The target is an HTH domain protein, with this sequence: MSDEVEELRSQMNQLQDRVTELERRLDGDEETEAAEGIREFVESFDPSSHTERSLSIAYYLETYRDKEKFTVGDIEDGYRECRVKPASNMSDVLGRMEGRDWLLRDGTNGQTQLWRLTATALETVEEEINNGT

Our starting design is a 67-residue minibinder: MTWREYRRLSRRERRRFRREMKRALVENGLIVEEEVADVGFDGDFAEVMPKDKNGEPDYSYRYYLLQ

The two are predicted to dock like this:
């Protein structure tokens, strides 16, 4: 029993390594670190709503990609990088975040609204990270 | 419950809170359990994601003001 169980566990570990390697090759290197970085960050934040997920994405963009102004499209791209479907009305999600003093409107790029995080939003996310729940 | 209070709960406690919130929404006739894929909470609103034809979340959602 123990010999067979240990052999099975070893085979499963080897298979897992092979699957991980194949997935890396299929996904390509260009997106690997950025996508896994944002996805890992967002998952550790453990969002349970679109406003929470968008908050963590926006925080990541500002903090780790030096992008403090963003569009709805940038948030939707962040969802794609996390392999999560966005809400059908992401503009409404950002509007709710604005109503909570998490976002400010910060000009436009053509007809597209530009957004940024407030100090309240940044403090909130950093407080969560430091407290480690 | 405020959002800050909710976020200070453990992951397990947050999950339990959302399940209880979903149950309350069902009991008050605000949602139908079999039609809902997931319920979220952000302090001010319950986010409701109904099931589509395949049982996956339909991102057309409704909000309920809780405060």
């Amino acid at each position: 029993m123990s010999d067979e169980v240990e052999e099975l566990r070893s085979q499963m570990n080897q298979l897992q390594d092979r699957v991980t390697e194949l997935e890396r090759r299929l996904d390509g290197d260009e997106e690997t670190e950025a996508a896994e970085g944002i996805r890992e960050f967002v998952e550790s934040f453990d969002p349970s709503s679109h406003t929470e997920r968008s908050l963590s994405i926006a925080y990541y963009l500002e903090t780790y990609r030096d992008k403090e102004k963003f569009t709805v499209g940038d948030i939707e791209d962040g969802y794609r990088e996390c392999r999560v479907k966005p809400a059908s009305n992401m503009s409404d999600v950002l509007g709710r975040m604005e109503g909570r003093d998490w976002l400010l409107r910060d000009g436009t790029n053509g007809q597209t609204q530009l957004w940024r995080l407030t100090a309240t939003a940044l403090e909130t996310v950093e407080e969560e990270i430091n407290n480690g729940t | 419950m405020t959002w800050r209070e909710y976020r200070r709960l453990s992951r397990r406690e947050r999950r339990r809170f959302r399940r209880e919130m979903k149950r309350a929404l069902v009991e008050n006739g605000l949602i139908v359990e079999e039609e809902v894929a997931d319920v979220g909470f952000d302090g001010d609103f319950a986010e409701v994601m109904p099931k589509d034809k395949n049982g996956e979340p339909d991102y057309s959602y409704r909000y309920y003001l809780l405060q």

All the structures and binding effects we discuss are computed, and none is measured.

We begin with R4V, R7M and R14V, and this variant's predicted binding falls far below that of the template, our best design so far. The original arginines form salt bridges with the target: R4 with E127, R7 with E52 and E128, and R14 with D46. Valine and methionine are uncharged, which may be why no reliable bound arrangement emerges.

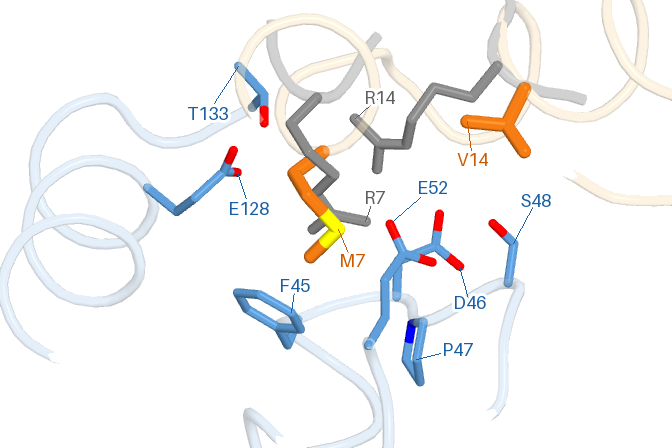
R7M and R14V are overlaid on the template near target D46, E52 and E128, with old side chains gray, new ones orange and target residues blue. In every panel, a dashed line is a polar contact in that particular model; the description keeps to bonds found in a majority of the models.

With W3R and F45A, the modelled complex is likely much looser. Binder W3 rests against target F45, E52, L55, W102 and T124, and the binder's own F45 lies against target R96. Both aromatic rings go, but the variant's placement is uncertain, so we cannot blame either change individually.

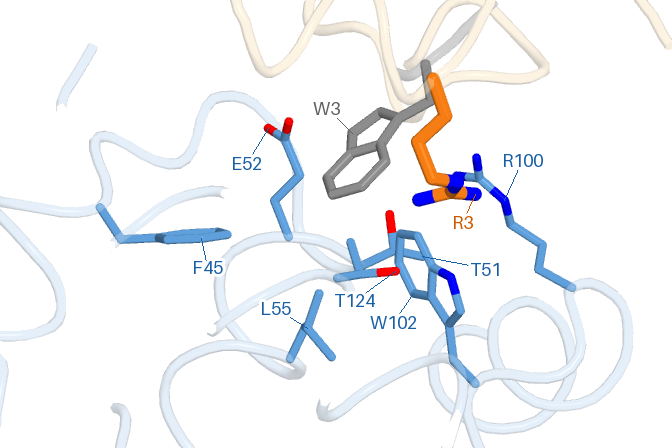
W3R is overlaid near target E52, L55 and W102.

As a result of L9T, G40H, F45E and S60G, predicted affinity drops sharply. Of the original residues, only F45, in the binder's second strand, has substantial contact. Glutamate could in principle pair with target R96, but we get no dependable structure to support that.

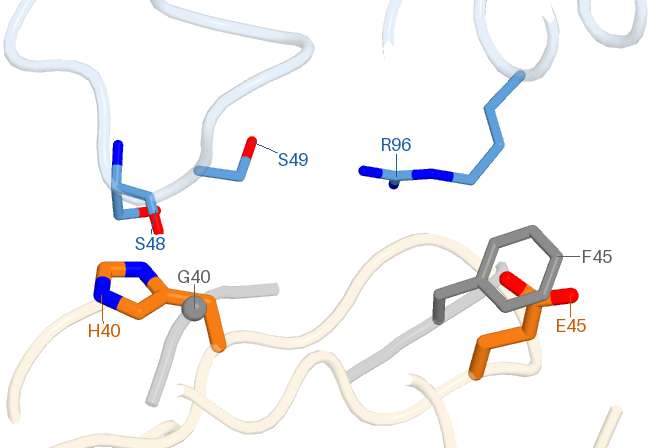
G40H and F45E are overlaid near target S48, S49 and R96.

Should the binder carry F41Y, D42L and E47D, we expect its affinity to fall steeply. D42, in the first strand, hydrogen-bonds to target T51 and forms salt bridges with R96 and R100. Leucine's side chain can do neither, and shortening binder E47 may also pull its charge away from target R96.

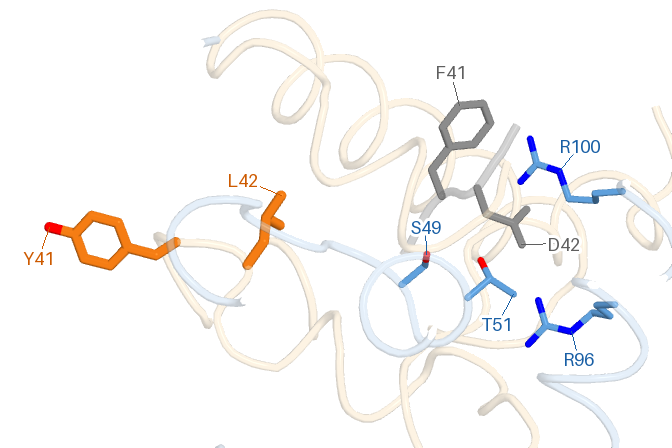
F41Y and D42L are overlaid near target T51, R96 and R100.

The W3R, R4E and A24L variant's predicted binding badly underperforms the template's. Besides replacing the tryptophan, this step puts an acid where binder R4 pairs with target E127. Repulsion is plausible, although we cannot separate it from the other changes.

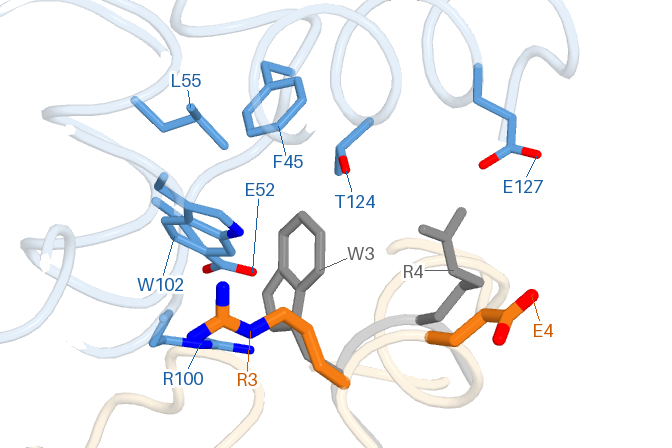
W3R and R4E are overlaid near target E52, W102 and E127.

With Y6R, R8Y, R14K and Y63E, the computed complex is likely far looser. In the template, Y6 hydrogen-bonds to target S48, while R8 and R14 pair with target E127 and D46. Tyrosine removes the charge at position 8, and lysine keeps it at 14 with a different geometry, so several losses may add up.

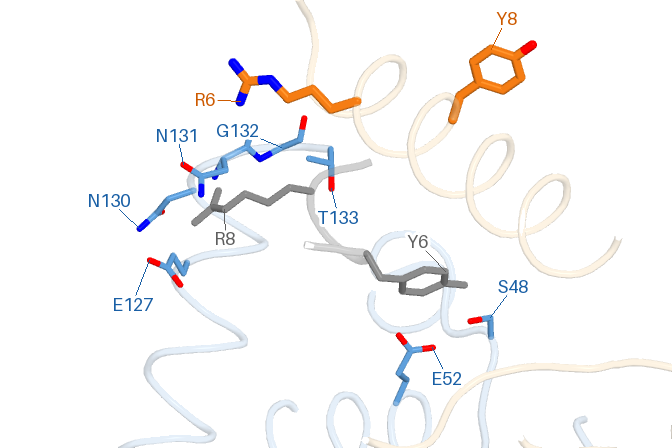
R8Y and Y6R are overlaid near target S48, E52 and E127.

As a result of F41S, G43R, D44I and Y59W, modelled affinity decreases greatly. Isoleucine cannot keep loop residue D44's salt bridge to target R100, and the new arginine next door may repel R100. Tryptophan also needs more room where binder Y59 nestles against target H50, K85 and A87.

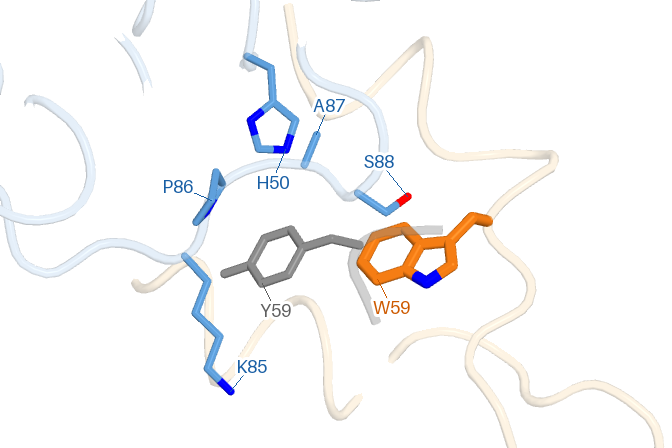
Y59W is overlaid near target H50, K85 and A87.

Should the binder carry R18W and F45D, its affinity is predicted to plunge. Binder R18 leans on target S48, and binder F45 on target R96. A bulky ring and a short acid may fit those spots poorly, but the new contacts are too uncertain to tell.

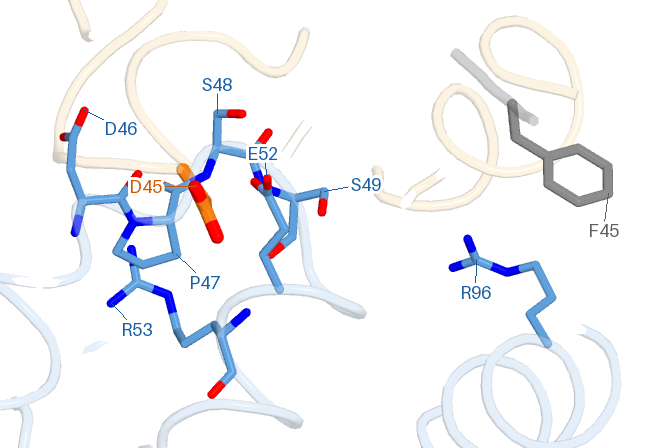
F45D is overlaid with target S48, S49 and R96 in view.

The R8E and R11E variant's computed binding lags far behind the template's. Binder R8 pairs with target E127, while R11, in the second helix, lies against target D46 and hydrogen-bonds to the backbone of E43. Reversing these charges probably sets acid against acid.

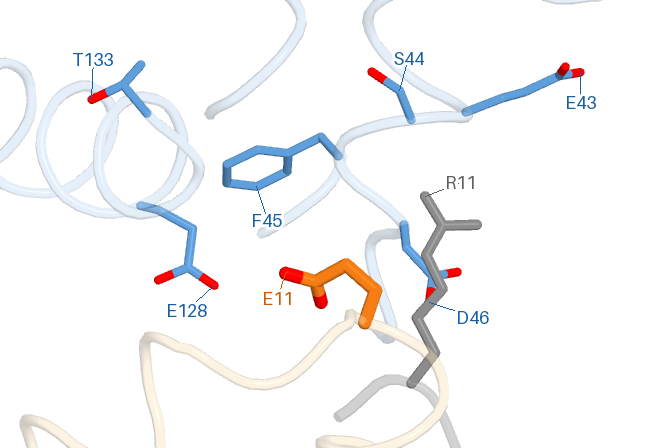
R11E is shown with target E43, F45 and D46.

With R11H, D42H, E47S and Y63H, the predicted complex is likely much looser. Histidine is mostly neutral, so it presumably replaces neither R11 beside target D46 nor D42 beside target R96 and R100. Serine likewise lacks the charge that links binder E47 to target R96.

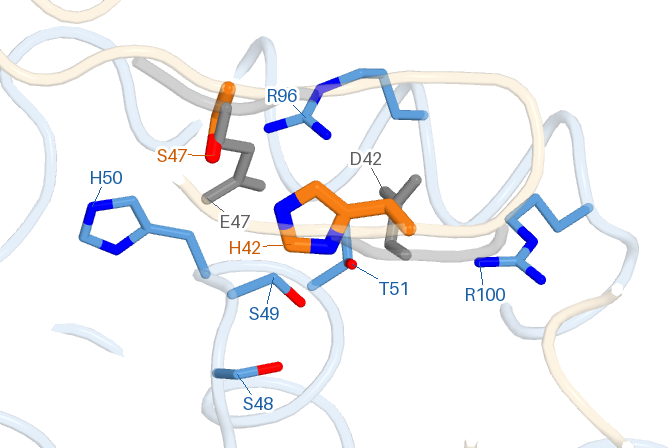
D42H and E47S are overlaid near target H50, R96 and R100.

As a result of W3R, V36I, G40L and S60Y, predicted affinity decreases, though less severely than in the preceding steps. Binder G40 and S60 only graze target S48 and S88, respectively. Larger side chains might crowd those places, but no trustworthy structure confirms it.

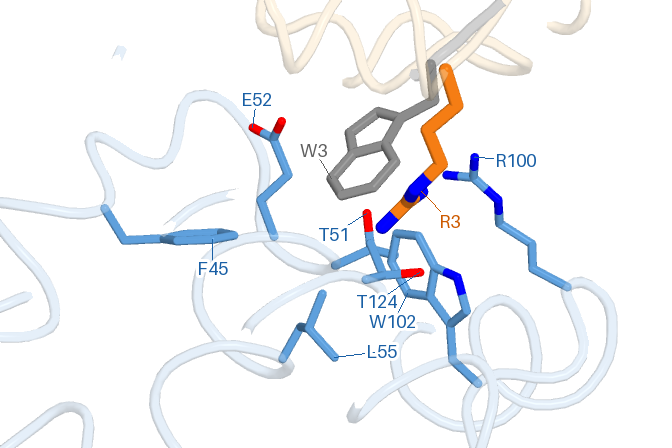
W3R is overlaid near target F45, E52 and W102.

Should the binder carry D44Y, E47Q, Y59W and Y61S, we expect a large fall in affinity. Neutralizing D44 and E47 rules out their salt bridges to target R100 and R96. That is a plausible cost, although the altered loop aromatics could contribute.

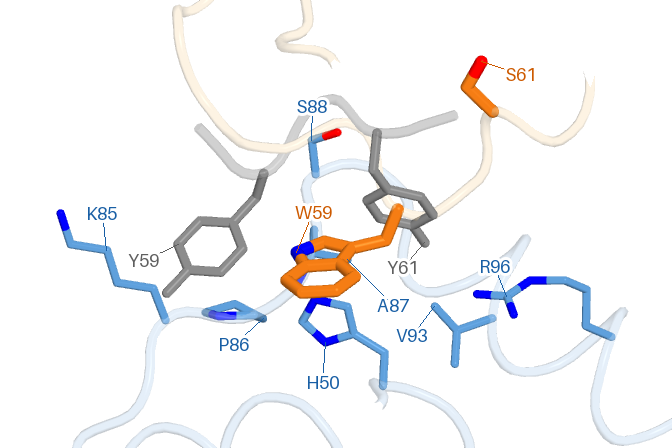
Y59W and Y61S are overlaid near target H50, K85 and V93.

The E20L, G40L, K53E and S60Y variant's modelled binding greatly underperforms the template's. Binder E20 and K53 have no lasting contact with the target, and G40 and S60 merely brush it, so the contacts do not explain this loss.

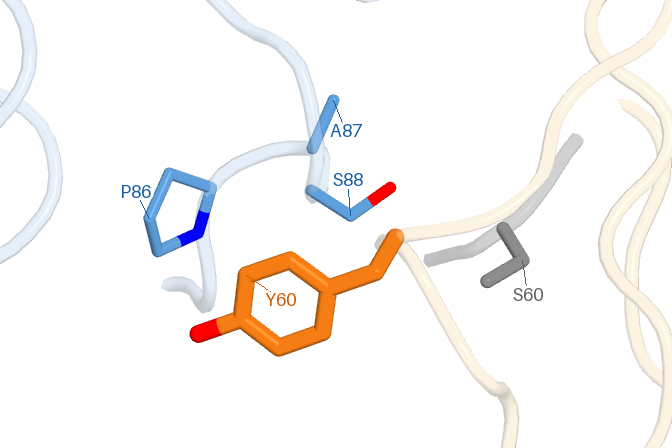
S60Y is overlaid near target P86, A87 and S88.

With R7E, R14N and R18Q, the computed complex is likely far looser. Binder R7 pairs with target E52 and E128 and hydrogen-bonds to the target backbone at F45 and D46. Glutamate would probably be repelled there, and asparagine cannot keep R14's salt bridge to target D46.

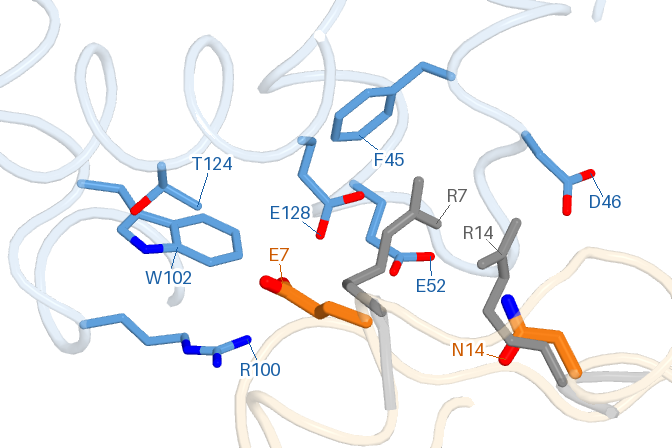
R7E and R14N are overlaid near target D46, E52 and E128.

As a result of W3R, E33D, G40L and K51F, predicted affinity drops steeply. Among the original residues, only W3 is closely engaged with the target. With no convincing placement for the variant, the cause stays unresolved.

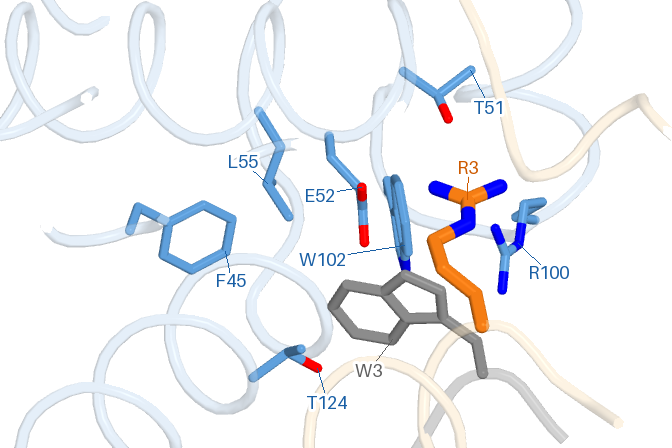
W3R is overlaid near target E52, W102 and T124.

Should the binder carry V26I and P50A, its affinity is expected to rise, and this becomes our template. Neither position 26, in the second helix, nor position 50, in a loop, steadily touches the target before or after. The binder shifts, however, and its D42 settles against target S49 and T51, suggesting an indirect effect through the binder's own shape.

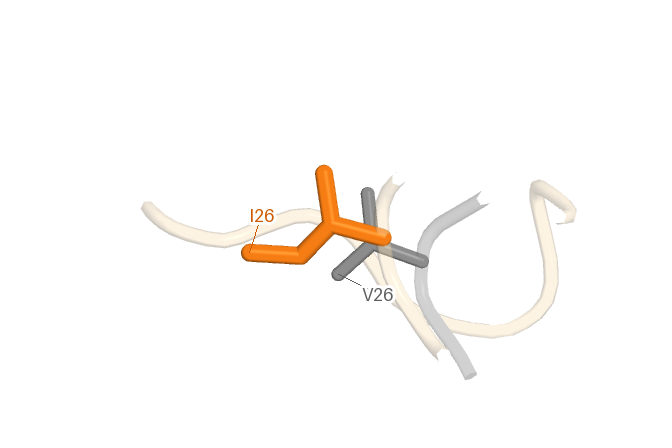
V26I is shown with no target residue close enough to draw.

The W3R, M49Y, K53E and R62Y variant's predicted binding outperforms the new template's, and we keep all four changes. Like the tryptophan, R3 lies against target E52 and W102. It gives up target T124 but forms salt bridges with E52 and E128, which may offset the nearby positive charge of target R100. The other changed residues make little or no contact.

As the binder moves, its D44 pairs with target R100 and its Y61 meets target V93, while D42's packing against target T51 and Y59's backbone bonding to target S88 disappear. W3R also appears in earlier losing steps, so the accompanying changes or the new template probably matter.

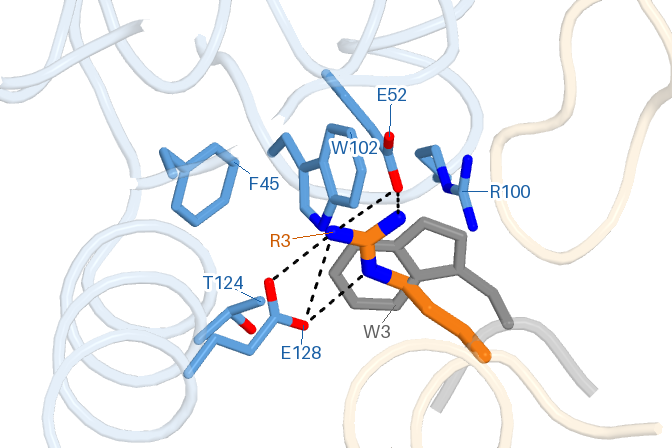
W3R is shown with target E52, R100, W102 and E128.

With R23E, F45A and E56D, the modelled complex is likely tighter, and it becomes the template. Alanine only grazes target R96, where phenylalanine lay against it, and positions 23 and 56 make no lasting contact. Target R96 trades its salt bridge with binder E47 for one with D44, while binder D42 gains a hydrogen bond to target S49 and rests against T51 again. Binder R18 and Y61 lose their packing against target S48 and H50. Removing the ring may permit this shift, but F45A is never tested alone and also belongs to an earlier losing step.

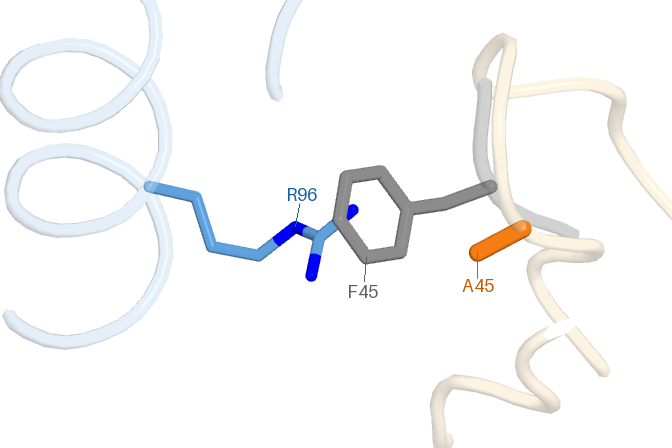
F45A is shown beside target R96.

As a result of D42S and S60A, predicted affinity decreases sharply, so the template stays. Serine cannot reproduce D42's salt bridges to target R96 and R100, which seems the likelier cost. Binder S60 by now touches target K85 and bonds with S88 through backbone atoms, so its replacement may matter too.

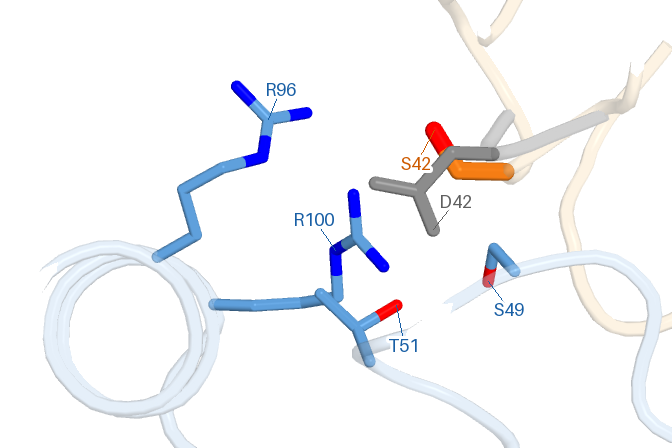
D42S is overlaid near target S49, T51, R96 and R100.

Our best design therefore carries W3R, R23E, V26I, F45A, M49Y, P50A, K53E, E56D and R62Y. It is predicted to bind far better than the starting design, and its interface is modelled with confidence.

Here is its sequence: MTRREYRRLSRRERRRFRREMKEALIENGLIVEEEVADVGFDGDAAEVYAKDENGDPDYSYYYYLLQ

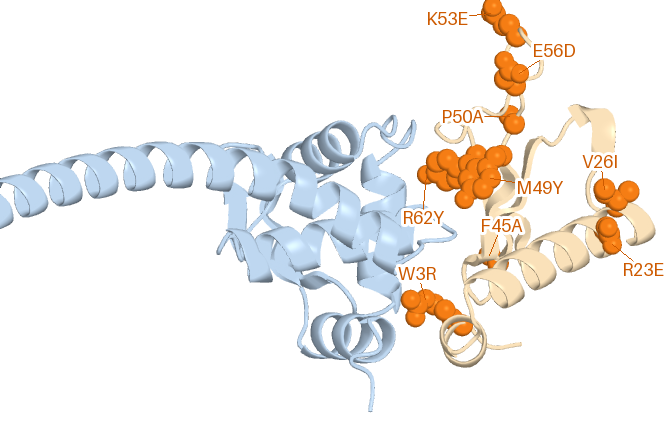
The whole final complex shows the target in pale blue, the binder in pale orange and the changed side chains as orange spheres.

So what does this target want? The predictions favor positive charge on the binder's helices, facing the target's acids. Binder R3 and R7 meet target E52 and E128, R4 meets E127, and R11 and R14 meet D46. Position 3 accommodates tryptophan or, in a suitable background, arginine, both large enough to lie against target W102.

Opposite target R96 and R100, the predictions favor aspartates at binder positions 42 and 44, with D42 also hydrogen-bonding to target S49 and T51. Polar and aromatic residues complete the interface: binder Y6 at target S48, E47 at S49 and H50, D58 at K85, S60 at K85 and S88, and Y64 at R96. In the final model, binder Y62 also reaches target H50, A87, N89 and D92.

The predictions argue against neutralizing or reversing the charges in those arginine and aspartate clusters, and every step adding bulk at binder position 40, 59 or 60 loses too. Because the changes always come in groups, these are patterns rather than verdicts on single residues. The favored designs keep both charged clusters and include changes away from the interface, which may help the binder seat itself better.